# Designing a minibinder for 3-dehydroquinate dehydratase

Target, bacterial 3-dehydroquinate dehydratase: MGKILLINGANLNRIGKRDPSLYGGKGLDYIVEKVKEYAAGYGIEVDAFQSNHEGEIVDKIQEAEDVYDGIIINPGPFTQYSHAIRVTLGTAGIPTVEVHLVNILKTGEPTVPGKSCTGVVCGFGVNCYLLGVDAIRHEMNQ

Starting minibinder: MLSLEIMRKILEAVIDYLKDNKVFQFGYDEEENYKEKNGEETLEIYLVDSKGEIKKYTAIIKDGEAKLKE

All structures here were modeled, so every effect on binding is a prediction and not a measurement.

## 1. G27L

G27, in the binder's first strand, only grazed target N103, L105 and C122. The leucine candidate scored level with the starting design, which remained the parent. L27 brushed target N103, C122 and F124, while binder D29 lost its packing against target K106. The added side chain apparently found no pocket to fill.

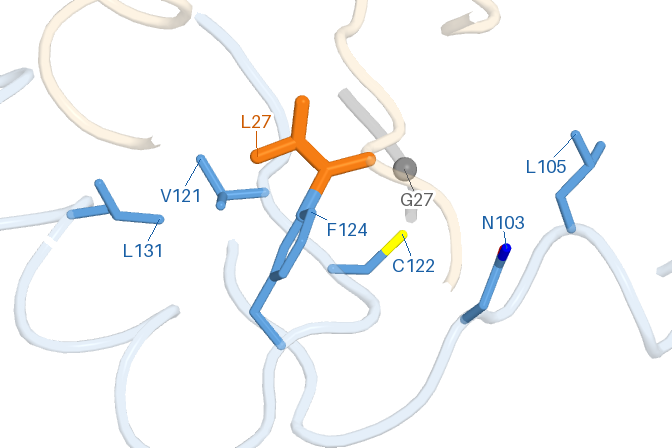
G27L near target N103, C122 and F124, with the old side chain gray, the new one orange and target residues blue. In every panel, a dashed line is a polar contact in that particular model; only those that persist from model to model count as bonds in the text.

## 2. F26T/E32F

Strand residue F26 made backbone hydrogen bonds to target V120 and C122 and lay against target F124, while loop residue E32 formed a salt bridge with target K106. The pair scored below the parent. Its placement on the target was uncertain. Losing either the aromatic ring or the charge pair could have been responsible.

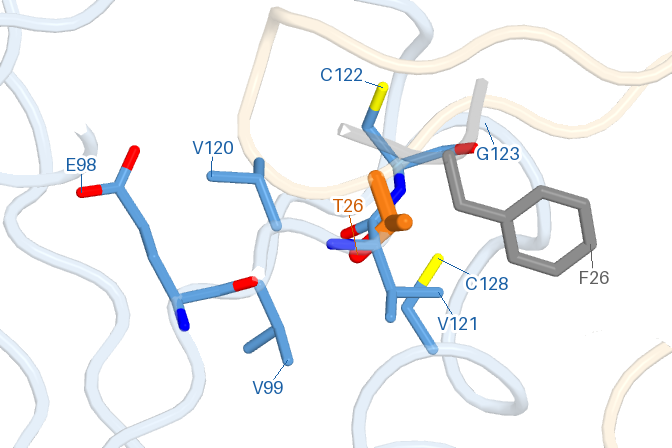
F26T overlaid on the parent's pose, near target V120, V121 and C122.

## 3. L11W

L11, on the binder's first helix, nestled against target L131, D134 and A135. Tryptophan underperformed in silico. No reliable binding pose emerged, and the indole may have been too bulky for the space between the helices.

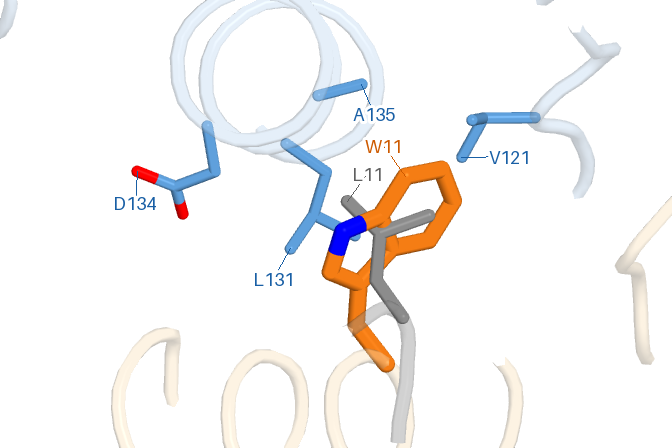
L11W beside target L131, D134 and A135.

## 4. I6S/F24M

Helix residue I6 had no consistent contact with the target. Strand residue F24 rested on target T118 and G119, with a backbone hydrogen bond to target V120. This candidate scored far above the parent and replaced it.

S6 also stayed off the target, and M24 kept the backbone bond without the ring's packing. Binder R8 gained a hydrogen bond to target Y42 and a salt bridge with target D134, and binder L2 reached target F124. Binder L4 lost target Y38, L130 and L131. The helix may have settled more favorably, but this comparison could not assign credit to either substitution.

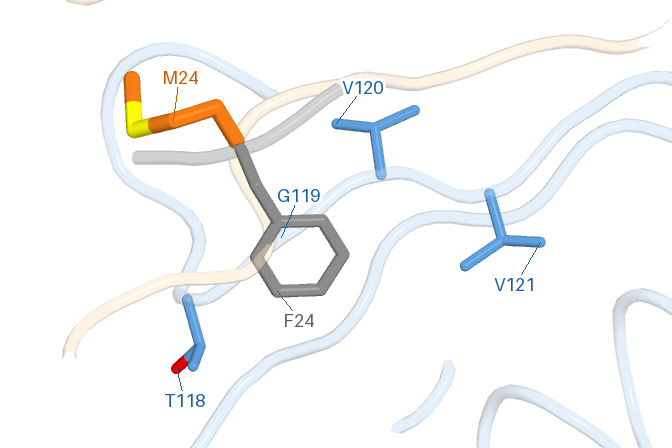
F24M alongside target T118, G119 and V120.

## 5. Q25F

In the parent, strand residue Q25 touched target P110 and V120 and hydrogen-bonded to the backbone of target T111. With phenylalanine there, the design scored far below the parent. The ring met target L105, T111 and V120 but could not supply that hydrogen bond. Binder E32 and Y46 also lost their contacts with target K106, and binder L2 left target F124. A slender polar side chain probably suited this spot better.

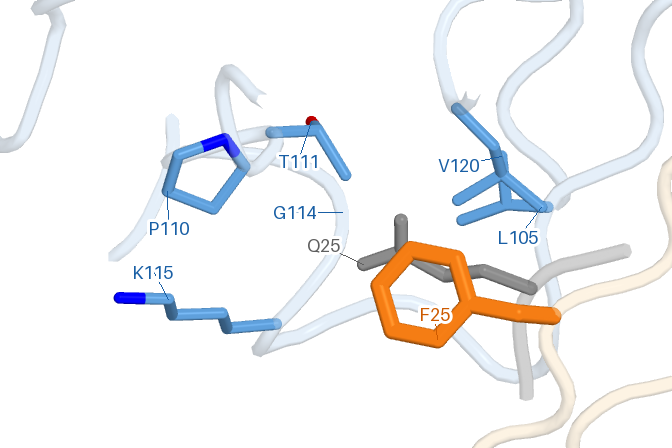
Q25F among target L105, P110, T111 and V120.

## 6. I15R

I15, farther along the first helix, leaned on target H138. Arginine scored about the same, and the parent stayed. R15 still touched H138, plausibly because arginine's long hydrocarbon stem could stand in for isoleucine. Nearby, binder L4 gained target Y38 and L131, while binder L11 lost target D134.

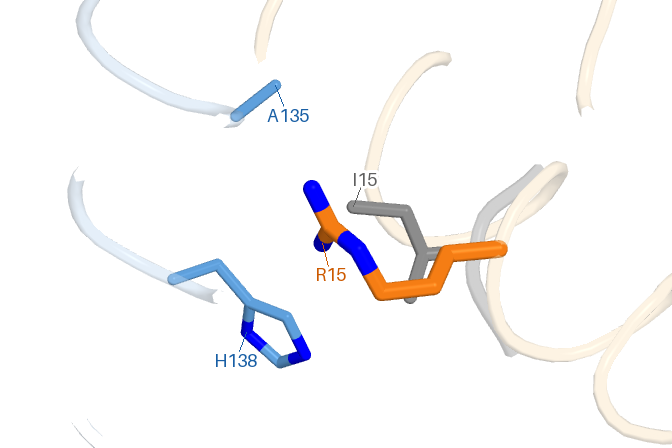
I15R next to target A135 and H138.

## 7. Q25I

This candidate put a branched hydrophobe in place of Q25, which contacted target P110, T111 and V120. It underperformed by a wide margin in silico. I25 took over backbone bonding to target V120 and C122, binder M24 and F26 lost their bonds to V120, and F26 moved against target I104 and L105. The strand appeared to have slipped out of register. Together with Q25F, this suggested that glutamine's polar tip helped position the binder.

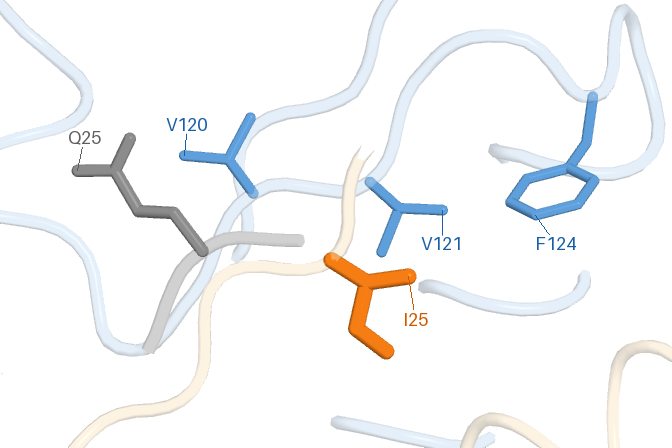
Q25I near target V120, V121 and F124, with the parent overlaid on the new pose.

## 8. M7I

Helix residue M7 sat against target F124, N127 and L131. Isoleucine scored far below the parent. The complex could not be modeled with confidence. Although both residues are hydrophobic, isoleucine is shorter and branches next to the backbone, so it may have been unable to follow methionine's path.

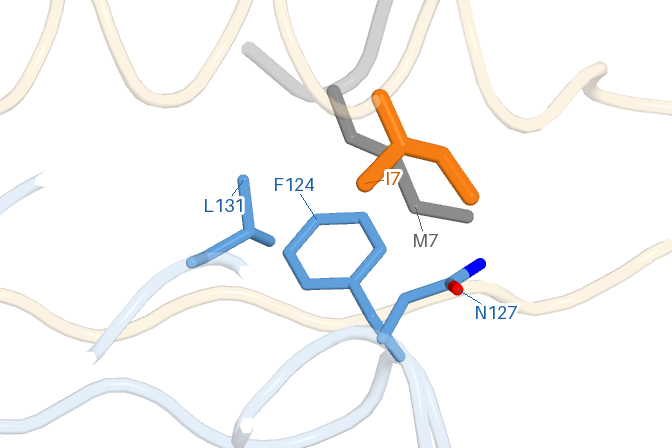
M7I facing target F124, N127 and L131.

## 9. L11R/N21D

L11 contacted target L131, D134 and A135, whereas N21, at the end of the same helix, had no lasting target contact. The double substitution heavily underperformed in silico. It yielded no dependable pose. A long, charged arginine probably fitted leucine's largely nonpolar site poorly, even with D134 nearby, though N21D may also have contributed.

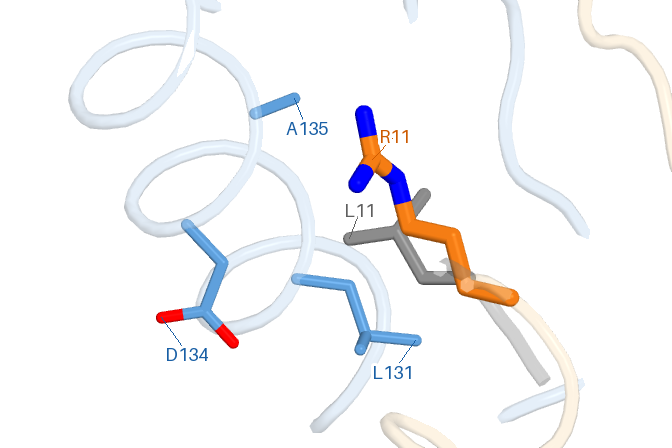
L11R by target L131, D134 and A135.

## 10. I54Y

I54, in the binder's fourth strand, lay against target L105, E109 and P110. The tyrosine candidate scored below the parent. Y54 touched only target G108, and binder Q25 lost both its contact with target P110 and its hydrogen bond to target T111. The larger ring seemed to disturb the fit against this target loop.

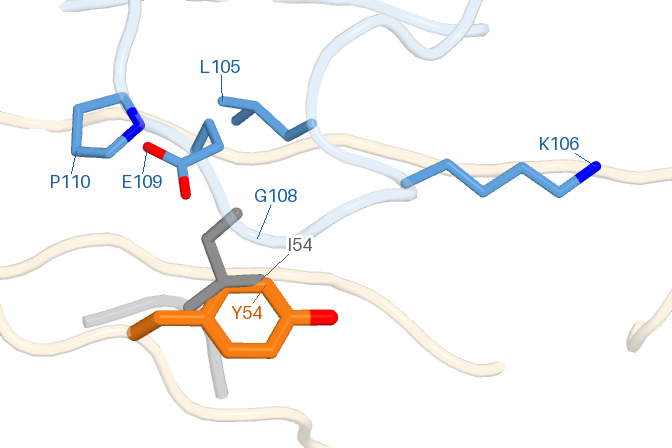
I54Y near target L105, G108, E109 and P110.

## 11. L11N/V23F

Here L11, with its contacts to target L131, D134 and A135, changed together with V23, a loop residue that just skimmed target T118. The result scored below the parent. N11 touched L131 and hydrogen-bonded to its backbone but lost the other partners. F23 found no stable contact, although binder I15 gained target A135. Reduced nonpolar packing at position 11 was a plausible cause, but the two effects were not separated.

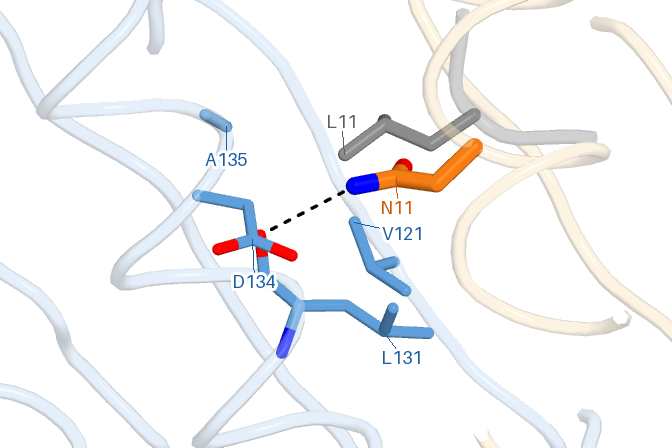
L11N with target L131, D134 and A135.

## 12. R8N

Helix residue R8 hydrogen-bonded to target Y38 and Y42, touched target L131 and formed a salt bridge with target D134, despite lying near the positive target R137. Asparagine underperformed in silico. N8 touched and hydrogen-bonded to D134, but the salt bridge and the bonds to the tyrosines disappeared, as did binder Q25's contacts with target P110 and T111. Arginine's reach and charge apparently outweighed any repulsion from R137.

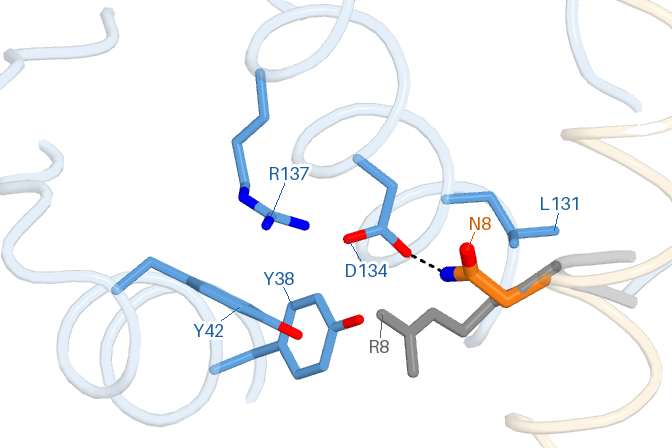
R8N amid target Y38, Y42, D134 and R137.

## 13. V23K

V23, in the loop just before the first strand, made only glancing contact with target T118. Lysine outperformed the parent in silico, and this candidate became the new parent. K23 formed a hydrogen bond to the backbone of target K115. Its long, flexible side chain likely reached a polar partner that valine could not use.

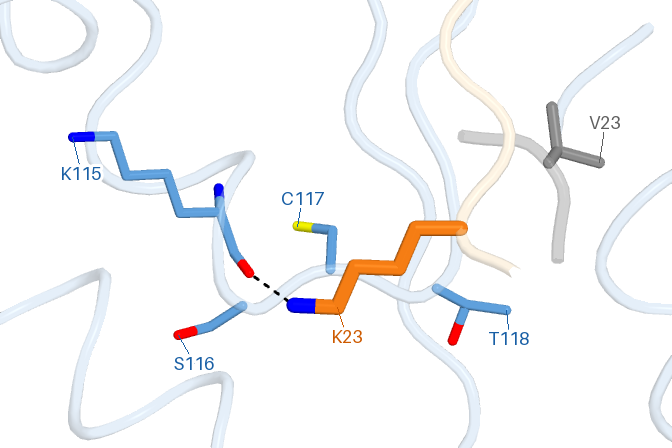
V23K near target K115, S116 and T118, with the preceding design overlaid on the new pose.

## 14. M7F

An aromatic ring replaced M7, the helix residue contacting target F124, N127 and L131. The candidate scored far below the parent. As with isoleucine, its pose was unresolved. Both results suggested that this site favored a flexible, unbranched chain and that hydrophobicity alone was insufficient.

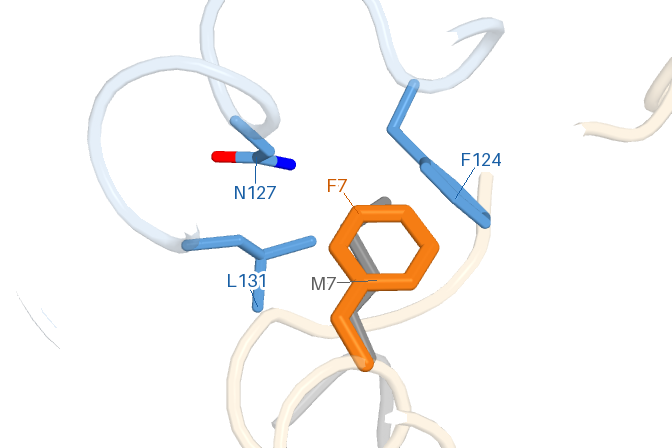
M7F against target F124, N127 and L131.

## 15. L11V

In the current parent, L11 touched target L131 and D134. Shortening it to valine gave a candidate that underperformed sharply in silico. V11 retained only L131. Valine is shorter and less suited to a helix, and with the larger and polar replacements also scoring lower, leucine appeared to offer the appropriate size and chemistry.

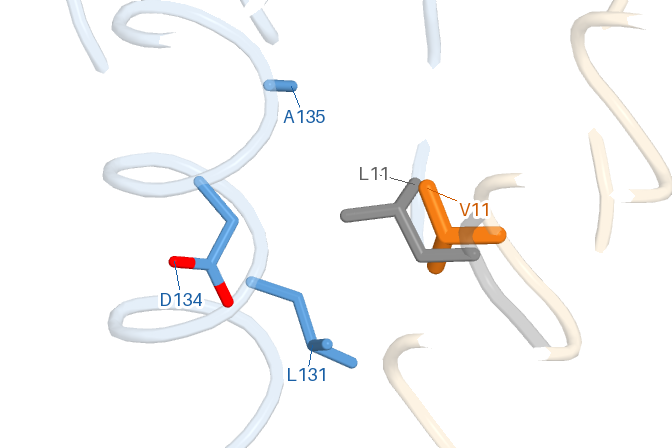
L11V opposite target L131, D134 and A135.

## 16. M24F

M24 touched target G119 and shared a backbone hydrogen bond with target V120. Restoring the original phenylalanine scored far above the parent, and the substitution was carried forward. F24 made backbone bonds to target T118 and V120 and rested against target T118, G119 and A135. Binder L4 also regained target Y38.

The ring probably filled the space between the target's strand and helix more fully. In hindsight, I6S was the likelier source of candidate 4's gain, though it was never tested alone and K23 had since been added.

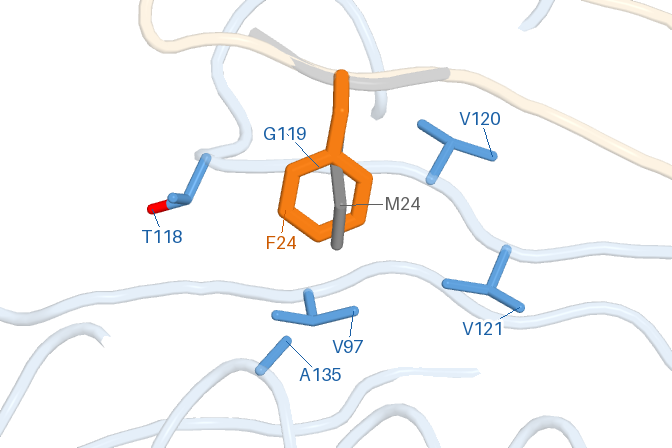
M24F beside target T118, G119, V120 and A135.

## 17. Y46D

Y46, in the binder's third strand, lay over target L105 and K106. Aspartate scored on a par with the parent and was not kept. D46 still touched L105 and exchanged the K106 contact for a hydrogen bond to target N103. The polar interaction may have offset the lost packing.

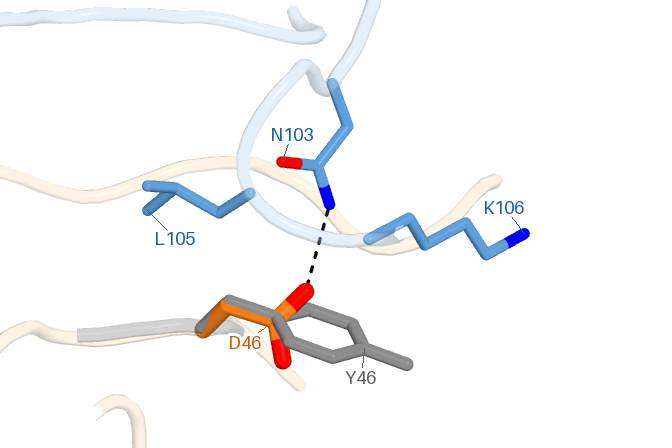
Y46D near target N103, L105 and K106.

## 18. Y28Q

Y28, in the loop after the first strand, made a backbone hydrogen bond to target C122 and touched target F124. The glutamine candidate scored below the parent. Q28 kept both interactions and added a backbone hydrogen bond to target N103, while binder L11 lost target L131. The local contacts did not explain the drop, though an aromatic ring may suit F124 better.

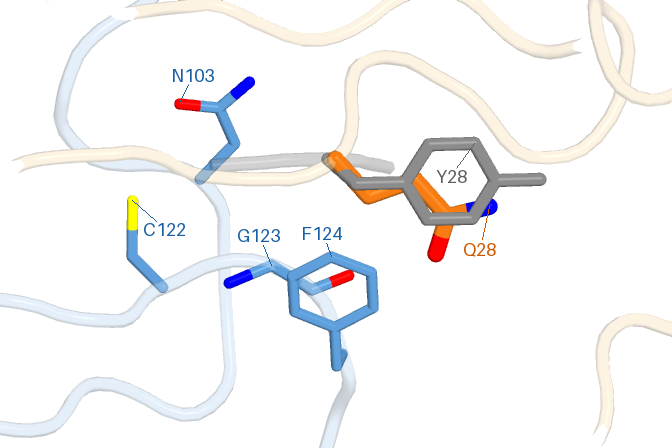
Y28Q by target N103, C122 and F124.

## The resulting design and what the target wants

The best design overall was candidate 16: MLSLESMRKILEAVIDYLKDNKKFQFGYDEEENYKEKNGEETLEIYLVDSKGEIKKYTAIIKDGEAKLKE

With position 24 restored, it differed from the start only by I6S/V23K. It scored far above the starting design and had a confidently modeled interface.

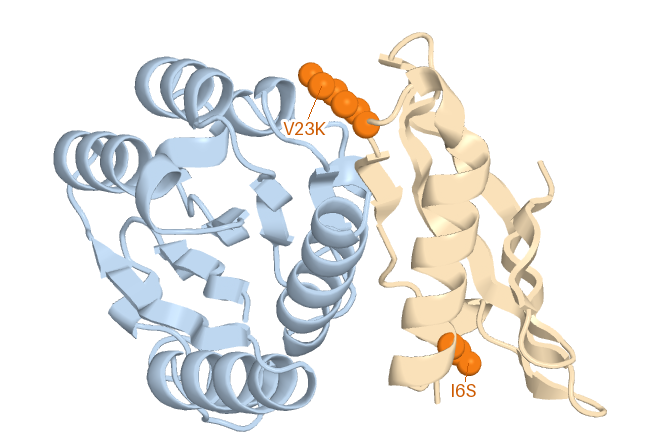
The whole final complex, with the target pale blue, the binder pale orange and side chains that differ from the start as orange spheres.

The predictions favored a binder strand paired in register with target T118, V120 and C122. Binder position 24 preferred phenylalanine to methionine, and position 25 preferred polar glutamine to either hydrophobe tried. Binder F26 and Y28 supplied aromatic rings against target F124, although F26 was never changed alone. Just before the strand, lysine at 23 reached the backbone of target K115.

On the binder's helix, the models favored flexible methionine at 7 and leucine at 11 against the surface around target L131, with arginine at 8 bridging target Y38, Y42 and D134. Isoleucine at 54 suited the region around target L105. Serine at 6 accompanied a large gain without touching the target, while positions 15, 27 and 46 each tolerated the one alternative tried.

The predictions argued against branched or aromatic residues at 7, resizing or adding polarity at 11, a short neutral residue at 8, hydrophobes at 25 and a bulky ring at 54.